The starting design is an antibody Fv directed at an HMA domain-containing protein, and it meets this target mainly through two heavy-chain loops and one light-chain loop.

Target sequence: MSIKANYIVTGMTCGHCEASVKEEVGEVAGVTAVEVDRANDAMTVISDESVDPAAVIAAVEEAGYEARPAGA

Starting design: VH: QVQLVQSGAEVKKPGASVKVSCRASGYDFTYHSVSWVRQAPGQGLEWMGWINAAVDMADYSQKLQGRVTMTTDTSTNTVYMELRTLQSDDTAVYYCARGFGVWQREDDDTYFDVWGQGTTVTVSS VL: DVVMTQSPLSLPVTLGQPASISCRSSQSLEHKLFDTQLNWFQQGPGQSPRRLIYKVSNRDSGVPDRFSGSGSGTDFTLKISRVEAEDVGVYYCMQATVRGPTFGGGTKVEIK

Modelled complex:
């Protein structure tokens, strides 16, 4: 059964930002899919087991942007 | 089994601060945010902010930004909400509530599913 | 901020009859990636709120099946198919799809 986690990702001001975020976050252990919507500052991370949110946030920072958990 | 237990009622004078505690049990507190919601006498519910220990982040309502601070103590599974520079219109019942887990199963939604019993804060001159 | 408007503010009902509460948001709660986070809560006198419905239409464990939620976009409804004495209280909708959560103003259900 899949698990998903929603994040707000800010700073994605370019056309390539979604691809960069998908690439970096997709490399986090356990992540099976990443969906990004730059227009709404949104990202959904899909996995088979729980993934450390700090690792996801760090991956977004590596891509050059900022992330926080959505819907707190 | 899942439970949020809050500290007792407080009476304060204008200009003072109040710090309300909310102790979680029956689940892994670090994987869920906690929100605070207040309710003035005879009024509706007003969200104040949330804190998420797993990512060491907090966010506050625009109305209360600058006057409220939320902290956690993971050794006691406790969240604290401090509201400063109290005024009479801060008189309310203050609730803590469990928020989203940092990840969600399709069949397990925790968003505001468990509430504390409420803490009455009275601000009187 | 997303403003949630409930109607009616007061809803006197006869035992055994249906009740319907409307909740409207100032902007669409539809989101490309995120589930619509529209919840309903019940609060009895002197009590903490209790979640009834989450994500528009899902009943919490222990909530009777006479409660149902529906809606999309900006328009959402809580229905009680047959009101019982224990259903008295104030009902609140809440959105958490867009930025921090915002509550509706409440609907007081009472038996007439």
């Amino acid at each position: 059964m899949s698990i998903k986690a929603n994040y707000i990702v800010t700073g994605m001001t370019c056309g390539h930002c979604e691809a960069s975020v998908k690439e970096e976050v997709g490399e986090v252990a356990g992540v099976t899919a990443v969906e990004v919507d730059r227009a709404n500052d949104a990202m959904t991370v899909i996995s088979d087991e729980s993934v450390d949110p700090a690792a996801v946030i760090a991956a977004v920072e590596e891509a050059g942007y900022e992330a926080r958990p959505a819907g707190a | 089994q899942v439970q949020l237990v809050q500290s007792g009622a407080e009476v304060k004078k204008p200009g003072a601060s109040v710090k309300v505690s909310c102790r979680a049990s029956g689940y892994d507190f670090t994987y869920h945010s906690v929100s605070w919601v207040r309710q003035a006498p005879g009024q509706g519910l007003e969200w104040m902010g949330w804190i998420n220990a797993a990512v060491d982040m907090a966010d506050y309502s625009q109305k209360l930004q600058g006057r409220v601070t939320m902290t956690t103590d993971t050794s006691t599974n406790t969240v604290y909400m401090e509201l400063r520079t109290l005024q009479s219109d801060d008189t309310a019942v203050y609730y803590c509530a469990r928020g989203f887990g940092v990840w969600q199963r399709e069949d397990d939604d925790t968003y505001f599913d468990v509430w504390g019993q409420g803490t009455t804060v009275t601000v009187s001159s | 901020d997303v403003v949630m408007t409930q109607s009616p503010l007061s809803l006197p009902v006869t035992l055994g009859q249906p009740a319907s509460i409307s909740c409207r948001s100032s902007q669409s709660l539809e989101h490309k990636l995120f589930d619509t986070q529209l919840n309903w809560f019940q609060q009895g006198p002197g009590q903490s709120p209790r979640r009834l419905i989450y994500k528009v239409s899902n009943r919490d464990s222990g909530v009777p099946d006479r409660f149902s939620g529906s809606g999309s976009g900006t328009d959402f409804t809580l229905k009680i198919s047959r009101v019982e004495a224990e259903d008295v209280g104030v009902y609140y909708c809440m959105q958490a799809t867009v930025r921090g959560p915002t509550f509706g103003g409440g609907t007081k259900v009472e038996i007439k």

All structures here are computed, and every binding verdict rests on those predictions rather than on measurement. Numbering runs sequentially along each chain.

Heavy-chain CDR-H2 lies against target Pro53, Ile57, Arg68 and Pro69, while CDR-H3 reaches the target's first strand and the loop around Ser50. Light-chain CDR-L1 covers the sheet near target Ala42. This design is the first template against which candidates are compared.

## Heavy-chain Tyr111Asn

Tyr111, in CDR-H3, rests on Ala72, the target's last residue. Predicted binding moves upward with Tyr111Asn, and this candidate becomes the template. Asparagine only grazes target Gly71, but heavy-chain Phe100 gains target Pro69, while heavy-chain Asp59 loses its salt bridge to target Arg68. Removing the ring may let the target's tail settle better.

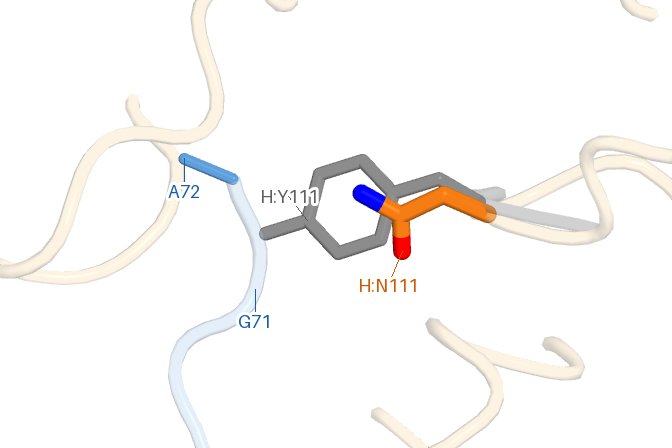
Heavy-chain Tyr111Asn near target Gly71 and Ala72, with the old side chain gray, the new one orange and target residues blue. Only one of the repeated predictions is pictured each time, with dashes for its possible hydrogen bonds; the text follows the consensus of the predictions, so the two can differ.

## Heavy-chain Trp103Glu

Trp103, in CDR-H3, touches target Ile3, Lys4, Ala5, Val45, Ser47, Ser50 and Val51, and hydrogen-bonds to the Val51 backbone. In modelled binding, the Trp103Glu variant is unchanged. Glutamate covers less surface but keeps that bond and adds one to Ser50, perhaps an even trade.

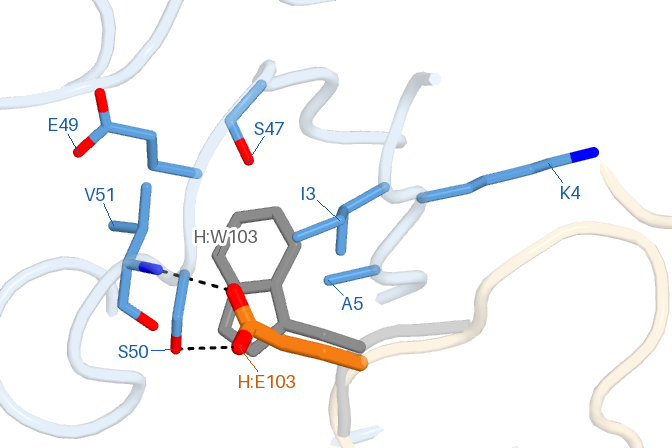
Heavy-chain Trp103Glu with target Ile3, Ser50 and Val51.

## Light-chain His31Leu

His31, in CDR-L1, brushes target Asn40 and Ala42. The His31Leu mutant looks like a draw in the predictions. Leucine packs against Asn40, and the salt bridge between heavy-chain Asp59 and target Arg68 returns, without evident benefit.

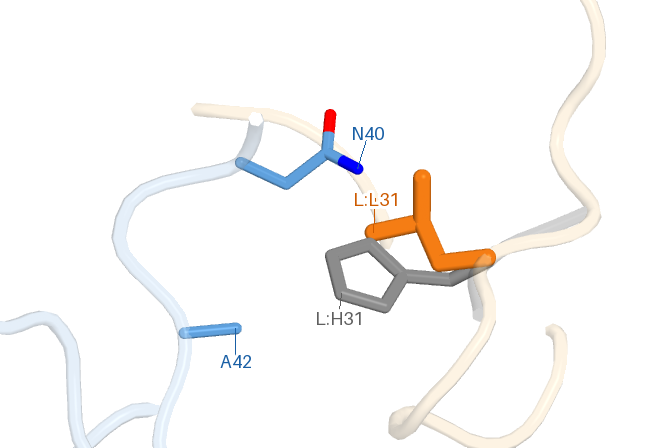
Light-chain His31Leu beside target Asn40 and Ala42.

## Heavy-chain Val55Leu

Val55, in CDR-H2, sits on a nonpolar patch formed by target Pro53, Ile57 and Pro69. The Val55Leu variant is expected to bind on par with the template. Leucine also reaches target Ala54, but valine probably covers the useful surface already.

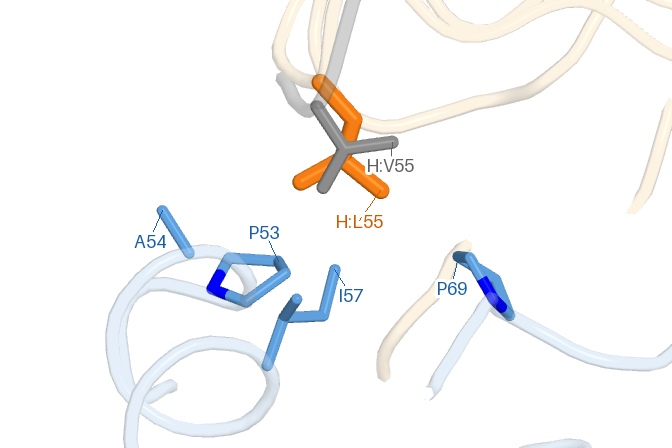
Heavy-chain Val55Leu against target Pro53, Ala54, Ile57 and Pro69.

## Heavy-chain Tyr31Val

Tyr31, in CDR-H1, leans on target Pro53. By prediction, Tyr31Val should bind as well as the template. Valine makes no lasting contact and heavy-chain Trp103 loses some packing, suggesting that these contacts contribute little.

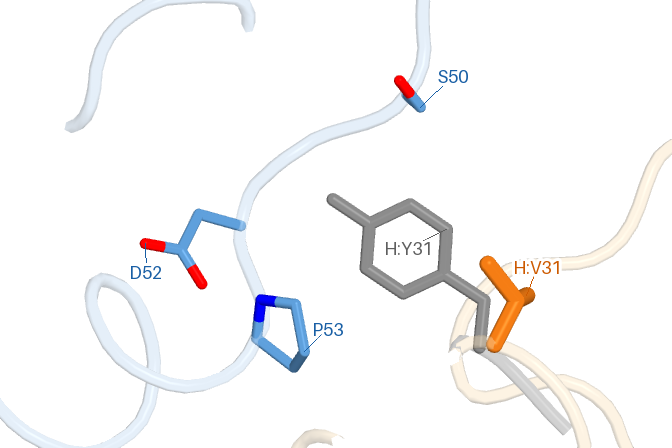
Heavy-chain Tyr31Val near target Ser50, Asp52 and Pro53.

## Light-chain His31Tyr

The template still has His31, in light contact with target Asn40 and Ala42. With His31Tyr, predicted binding moves in neither direction. The larger ring merely skims Asn40, so this position appears peripheral.

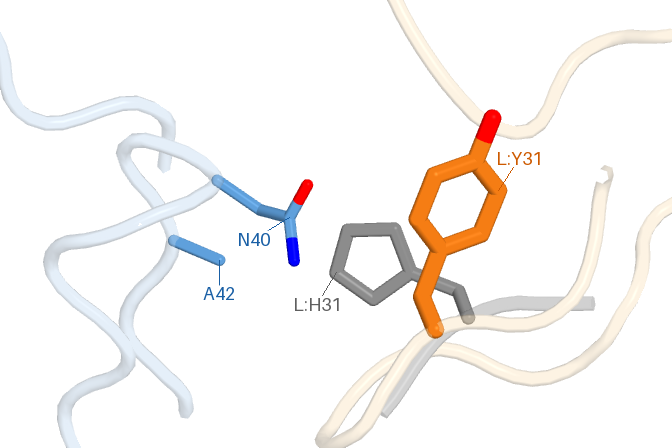
Light-chain His31Tyr beside target Asn40 and Ala42.

## Heavy-chain Phe100Glu

Phe100, in CDR-H3, lies along target Pro69, Ala70 and Gly71. Computed binding is essentially unchanged for Phe100Glu. Glutamate makes no stable contact, but heavy-chain Trp50 picks up Gly71, which may partly compensate.

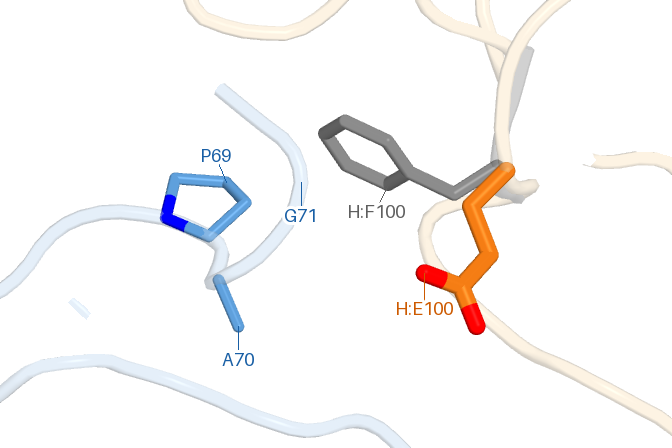
Heavy-chain Phe100Glu near target Pro69, Ala70 and Gly71.

## Heavy-chain Trp103Gln

Trp103 still spans the target's first strand and Ser50 loop. The Trp103Gln mutant looks like an improvement in the predictions and becomes the template. Glutamine packs on target Ile3 and Ala5 and hydrogen-bonds to Ser50 and the Val51 backbone. Nearby, heavy-chain Arg105 gains a bond to the target Met1 backbone and heavy-chain Glu106 packs on target Lys4, although light-chain Asp35 loses its salt bridge to that lysine.

Glutamate made the same hydrogen bonds at position 103 without a gain. The neutral amide may fit better because it brings no negative charge toward target Asp48 and Glu49.

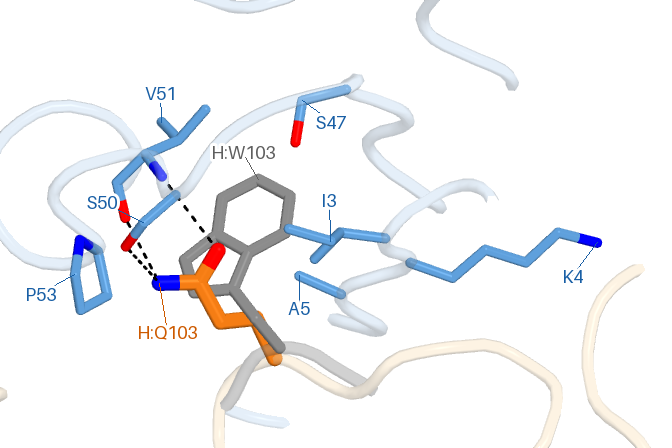
Heavy-chain Trp103Gln with target Ile3, Ala5, Ser50 and Val51.

## Light-chain Leu33Gln

Leu33, in CDR-L1, nestles against target Glu35, Val36, Asp37, Ala42 and Met43. The Leu33Gln variant is expected to bind far more weakly than the template. Glutamine retains only Glu35, and several heavy-chain contacts rearrange. Despite the flanking acids, this site seems to need a nonpolar side chain lying against the sheet.

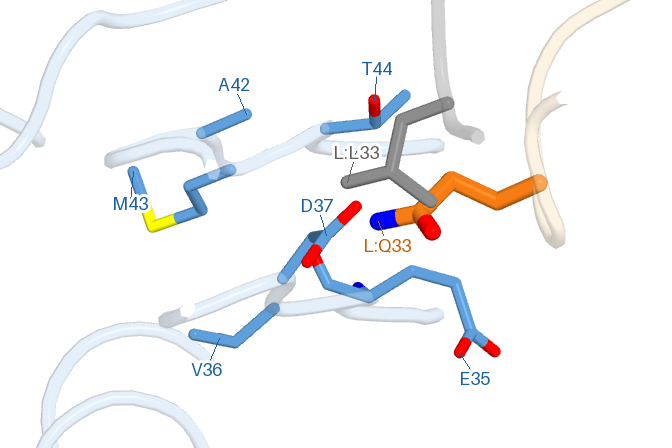
Light-chain Leu33Gln with target Glu35, Val36, Asp37, Ala42 and Met43.

## Heavy-chain Glu106Gln

Glu106, in CDR-H3, packs on target Met1 and Lys4, forms a salt bridge with Lys4 and pairs backbone to backbone with Ser2. Glu106Gln should match the template in modelled affinity. Glutamine keeps the backbone pairing and Lys4 packing, and a new hydrogen bond to Ser2 may offset the lost salt bridge.

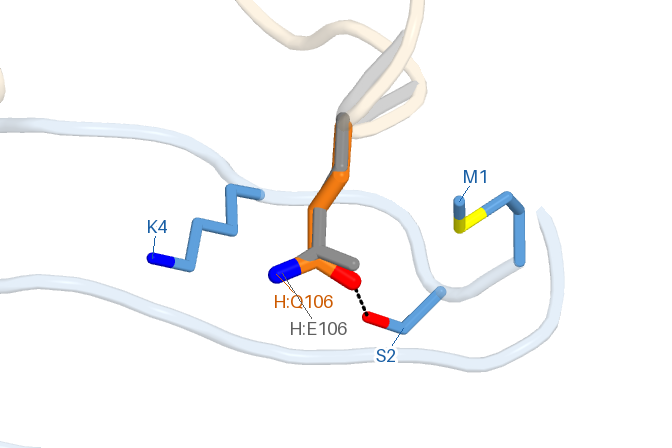
Heavy-chain Glu106Gln with target Met1, Ser2 and Lys4.

## Heavy-chain Asp59Lys

Asp59, in CDR-H2, now makes only glancing contact with target Arg68. Predicted binding moves downward with Asp59Lys, and the template stands. Lysine puts a positive charge near the arginine, and heavy-chain Ala58 loses its backbone hydrogen bond to Arg68. Repulsion is the likely cause.

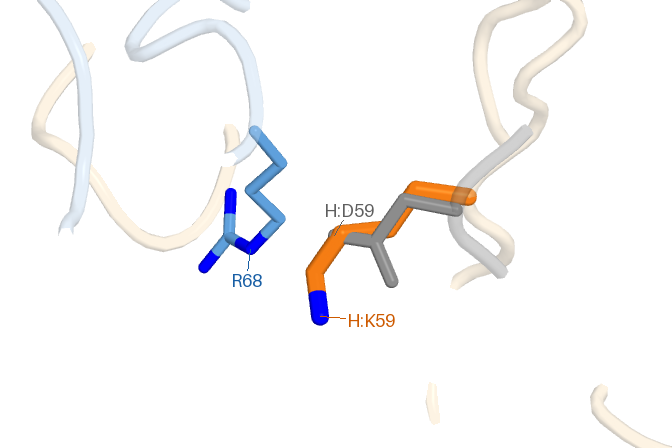
Heavy-chain Asp59Lys near target Arg68.

## Light-chain Phe34Val

Phe34, in CDR-L1, contacts target Asn6, Ile8, Ala42 and Ala70. In modelled binding, the Phe34Val variant is severely impaired. Valine just reaches Asn6, and the heavy-chain contacts rearrange as they did with light-chain Leu33Gln. The ring probably bridges neighboring strands that valine is too short to span.

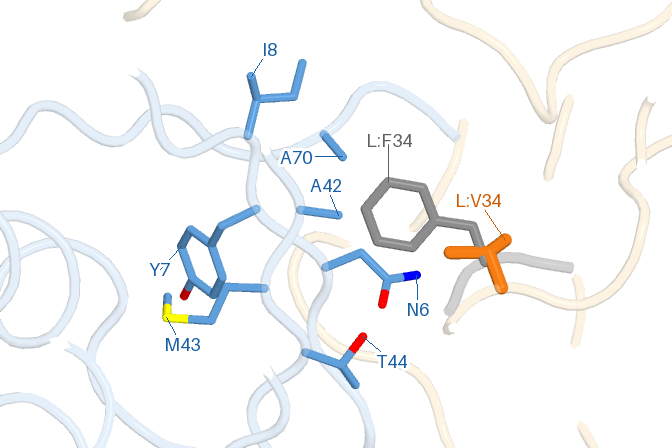
Light-chain Phe34Val with target Asn6, Ile8, Ala42 and Ala70.

## Heavy-chain Tyr31Asn

Tyr31 remains against target Pro53. The Tyr31Asn mutant looks level with the template in the predictions. Like valine, asparagine finds no steady partner, again suggesting that the ring is dispensable.

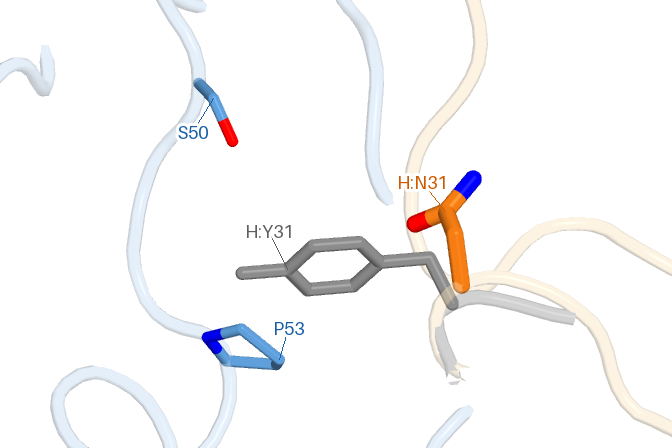
Heavy-chain Tyr31Asn near target Ser50 and Pro53.

## Heavy-chain Glu106Ser

Glu106 still engages target Met1, Ser2 and Lys4. The Glu106Ser variant is expected to bind about as strongly as the template. Serine only brushes Met1 and Ser2, while heavy-chain Phe100 gains target Ala72. With two replacements tolerated, the salt bridge appears optional.

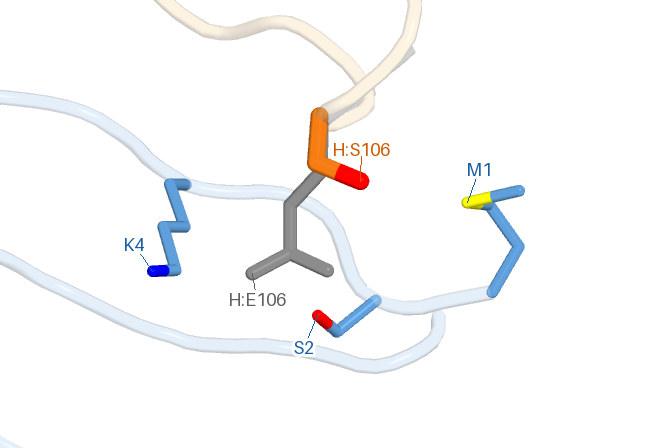
Heavy-chain Glu106Ser with target Met1, Ser2 and Lys4.

## Heavy-chain Gln104Phe

Gln104, in CDR-H3, forms a backbone-to-backbone hydrogen bond with target Lys4. By prediction, Gln104Phe should bind as tightly as the template. The bond survives and the ring adds packing on target Lys4 and Asn6, polar neighbors that may offer it little reward.

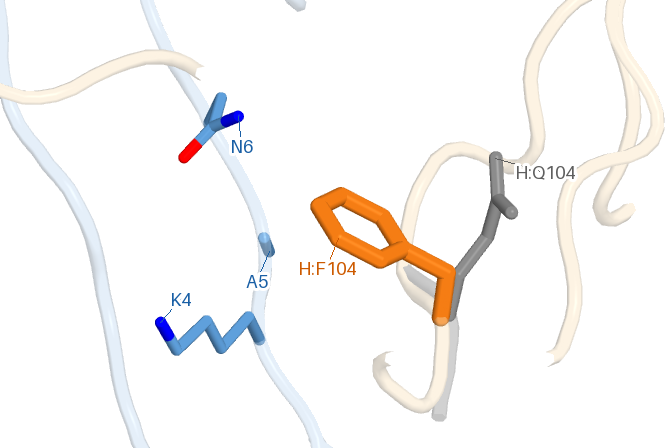
Heavy-chain Gln104Phe along target Lys4, Ala5 and Asn6.

## Light-chain Leu33Lys

Leu33 still occupies the site between target Glu35, Asp37 and Ala42. Predicted binding moves sharply downward with Leu33Lys, so leucine stays. Lysine forms a salt bridge with Glu35 but abandons leucine's other contacts, and the Fv shifts on the target. As with glutamine, a polar tip seems unable to replace close nonpolar packing.

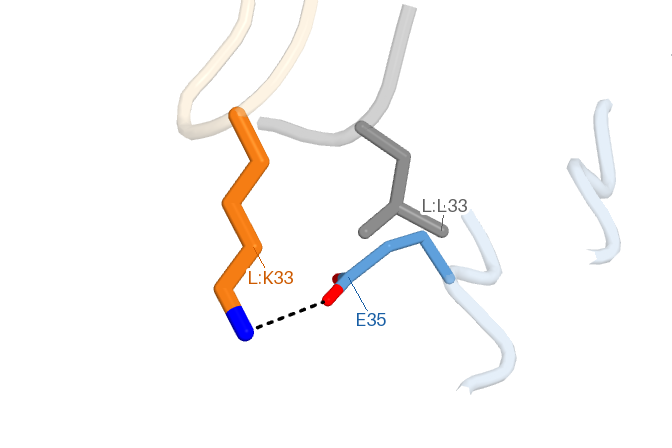
Light-chain Leu33Lys near target Glu35, with the old binder laid onto the new pose.

## Heavy-chain Asn52Leu

Asn52, in CDR-H2, has no consistent contact with the target. Computed binding is improved for Asn52Leu, and the mutation is kept. Leucine packs on target Pro69, plausibly extending the nonpolar contact made by heavy-chain Val55. Heavy-chain Phe100 and light-chain Ala96 gain target Ala72, which light-chain Gln37 releases. Heavy-chain Gln103 trades its bond to target Ser50 for packing on Val51.

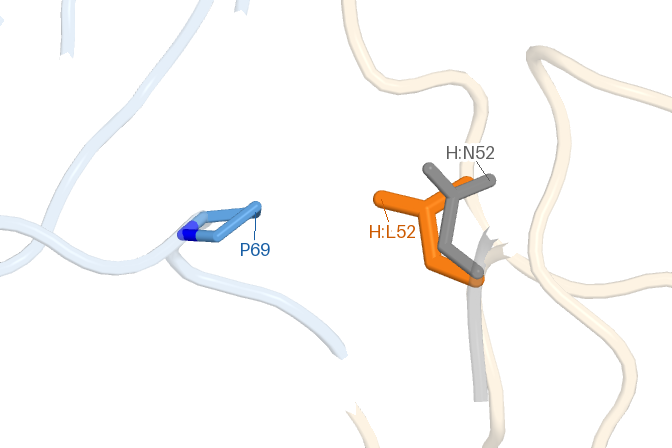
Heavy-chain Asn52Leu beside target Pro69.

## What the predictions favor

The best design combines heavy-chain Tyr111Asn, Trp103Gln and Asn52Leu. It has a confidently modelled interface and is predicted to bind far better than the starting design.

Final design: VH: QVQLVQSGAEVKKPGASVKVSCRASGYDFTYHSVSWVRQAPGQGLEWMGWILAAVDMADYSQKLQGRVTMTTDTSTNTVYMELRTLQSDDTAVYYCARGFGVQQREDDDTNFDVWGQGTTVTVSS VL: DVVMTQSPLSLPVTLGQPASISCRSSQSLEHKLFDTQLNWFQQGPGQSPRRLIYKVSNRDSGVPDRFSGSGSGTDFTLKISRVEAEDVGVYYCMQATVRGPTFGGGTKVEIK

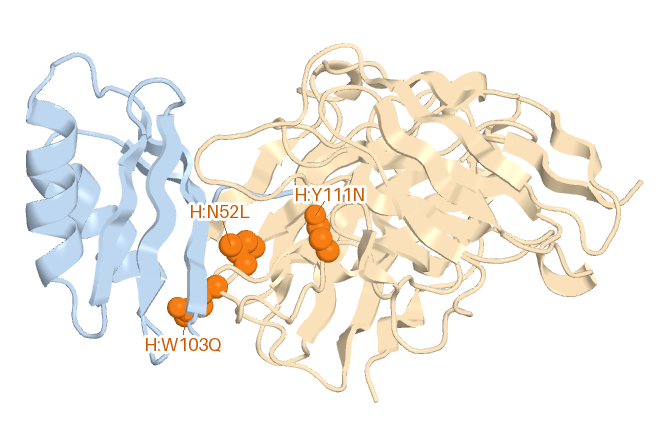
The final complex, with the target pale blue, the binder pale orange and side chains that differ from the start as orange spheres.

Above all, the predictions favor keeping two hydrophobic anchors on the target's sheet: light-chain Leu33 by target Val36, Ala42 and Met43, and light-chain Phe34 across target Asn6, Ile8, Ala42 and Ala70. On the heavy chain, they favor aliphatic side chains at 52 and 55 over the patch around target Pro69, a neutral amide at 103 bonding to the target Val51 backbone, and asparagine over tyrosine at 111 beside the target's tail.

Position 31 of either chain and heavy-chain 100, 104 and 106 tolerate the replacements tried, so extra contacts alone do not assure a predicted gain. The changes to avoid are a polar or charged residue at light-chain 33, a small one at light-chain 34, and a positive charge at heavy-chain 59, facing target Arg68.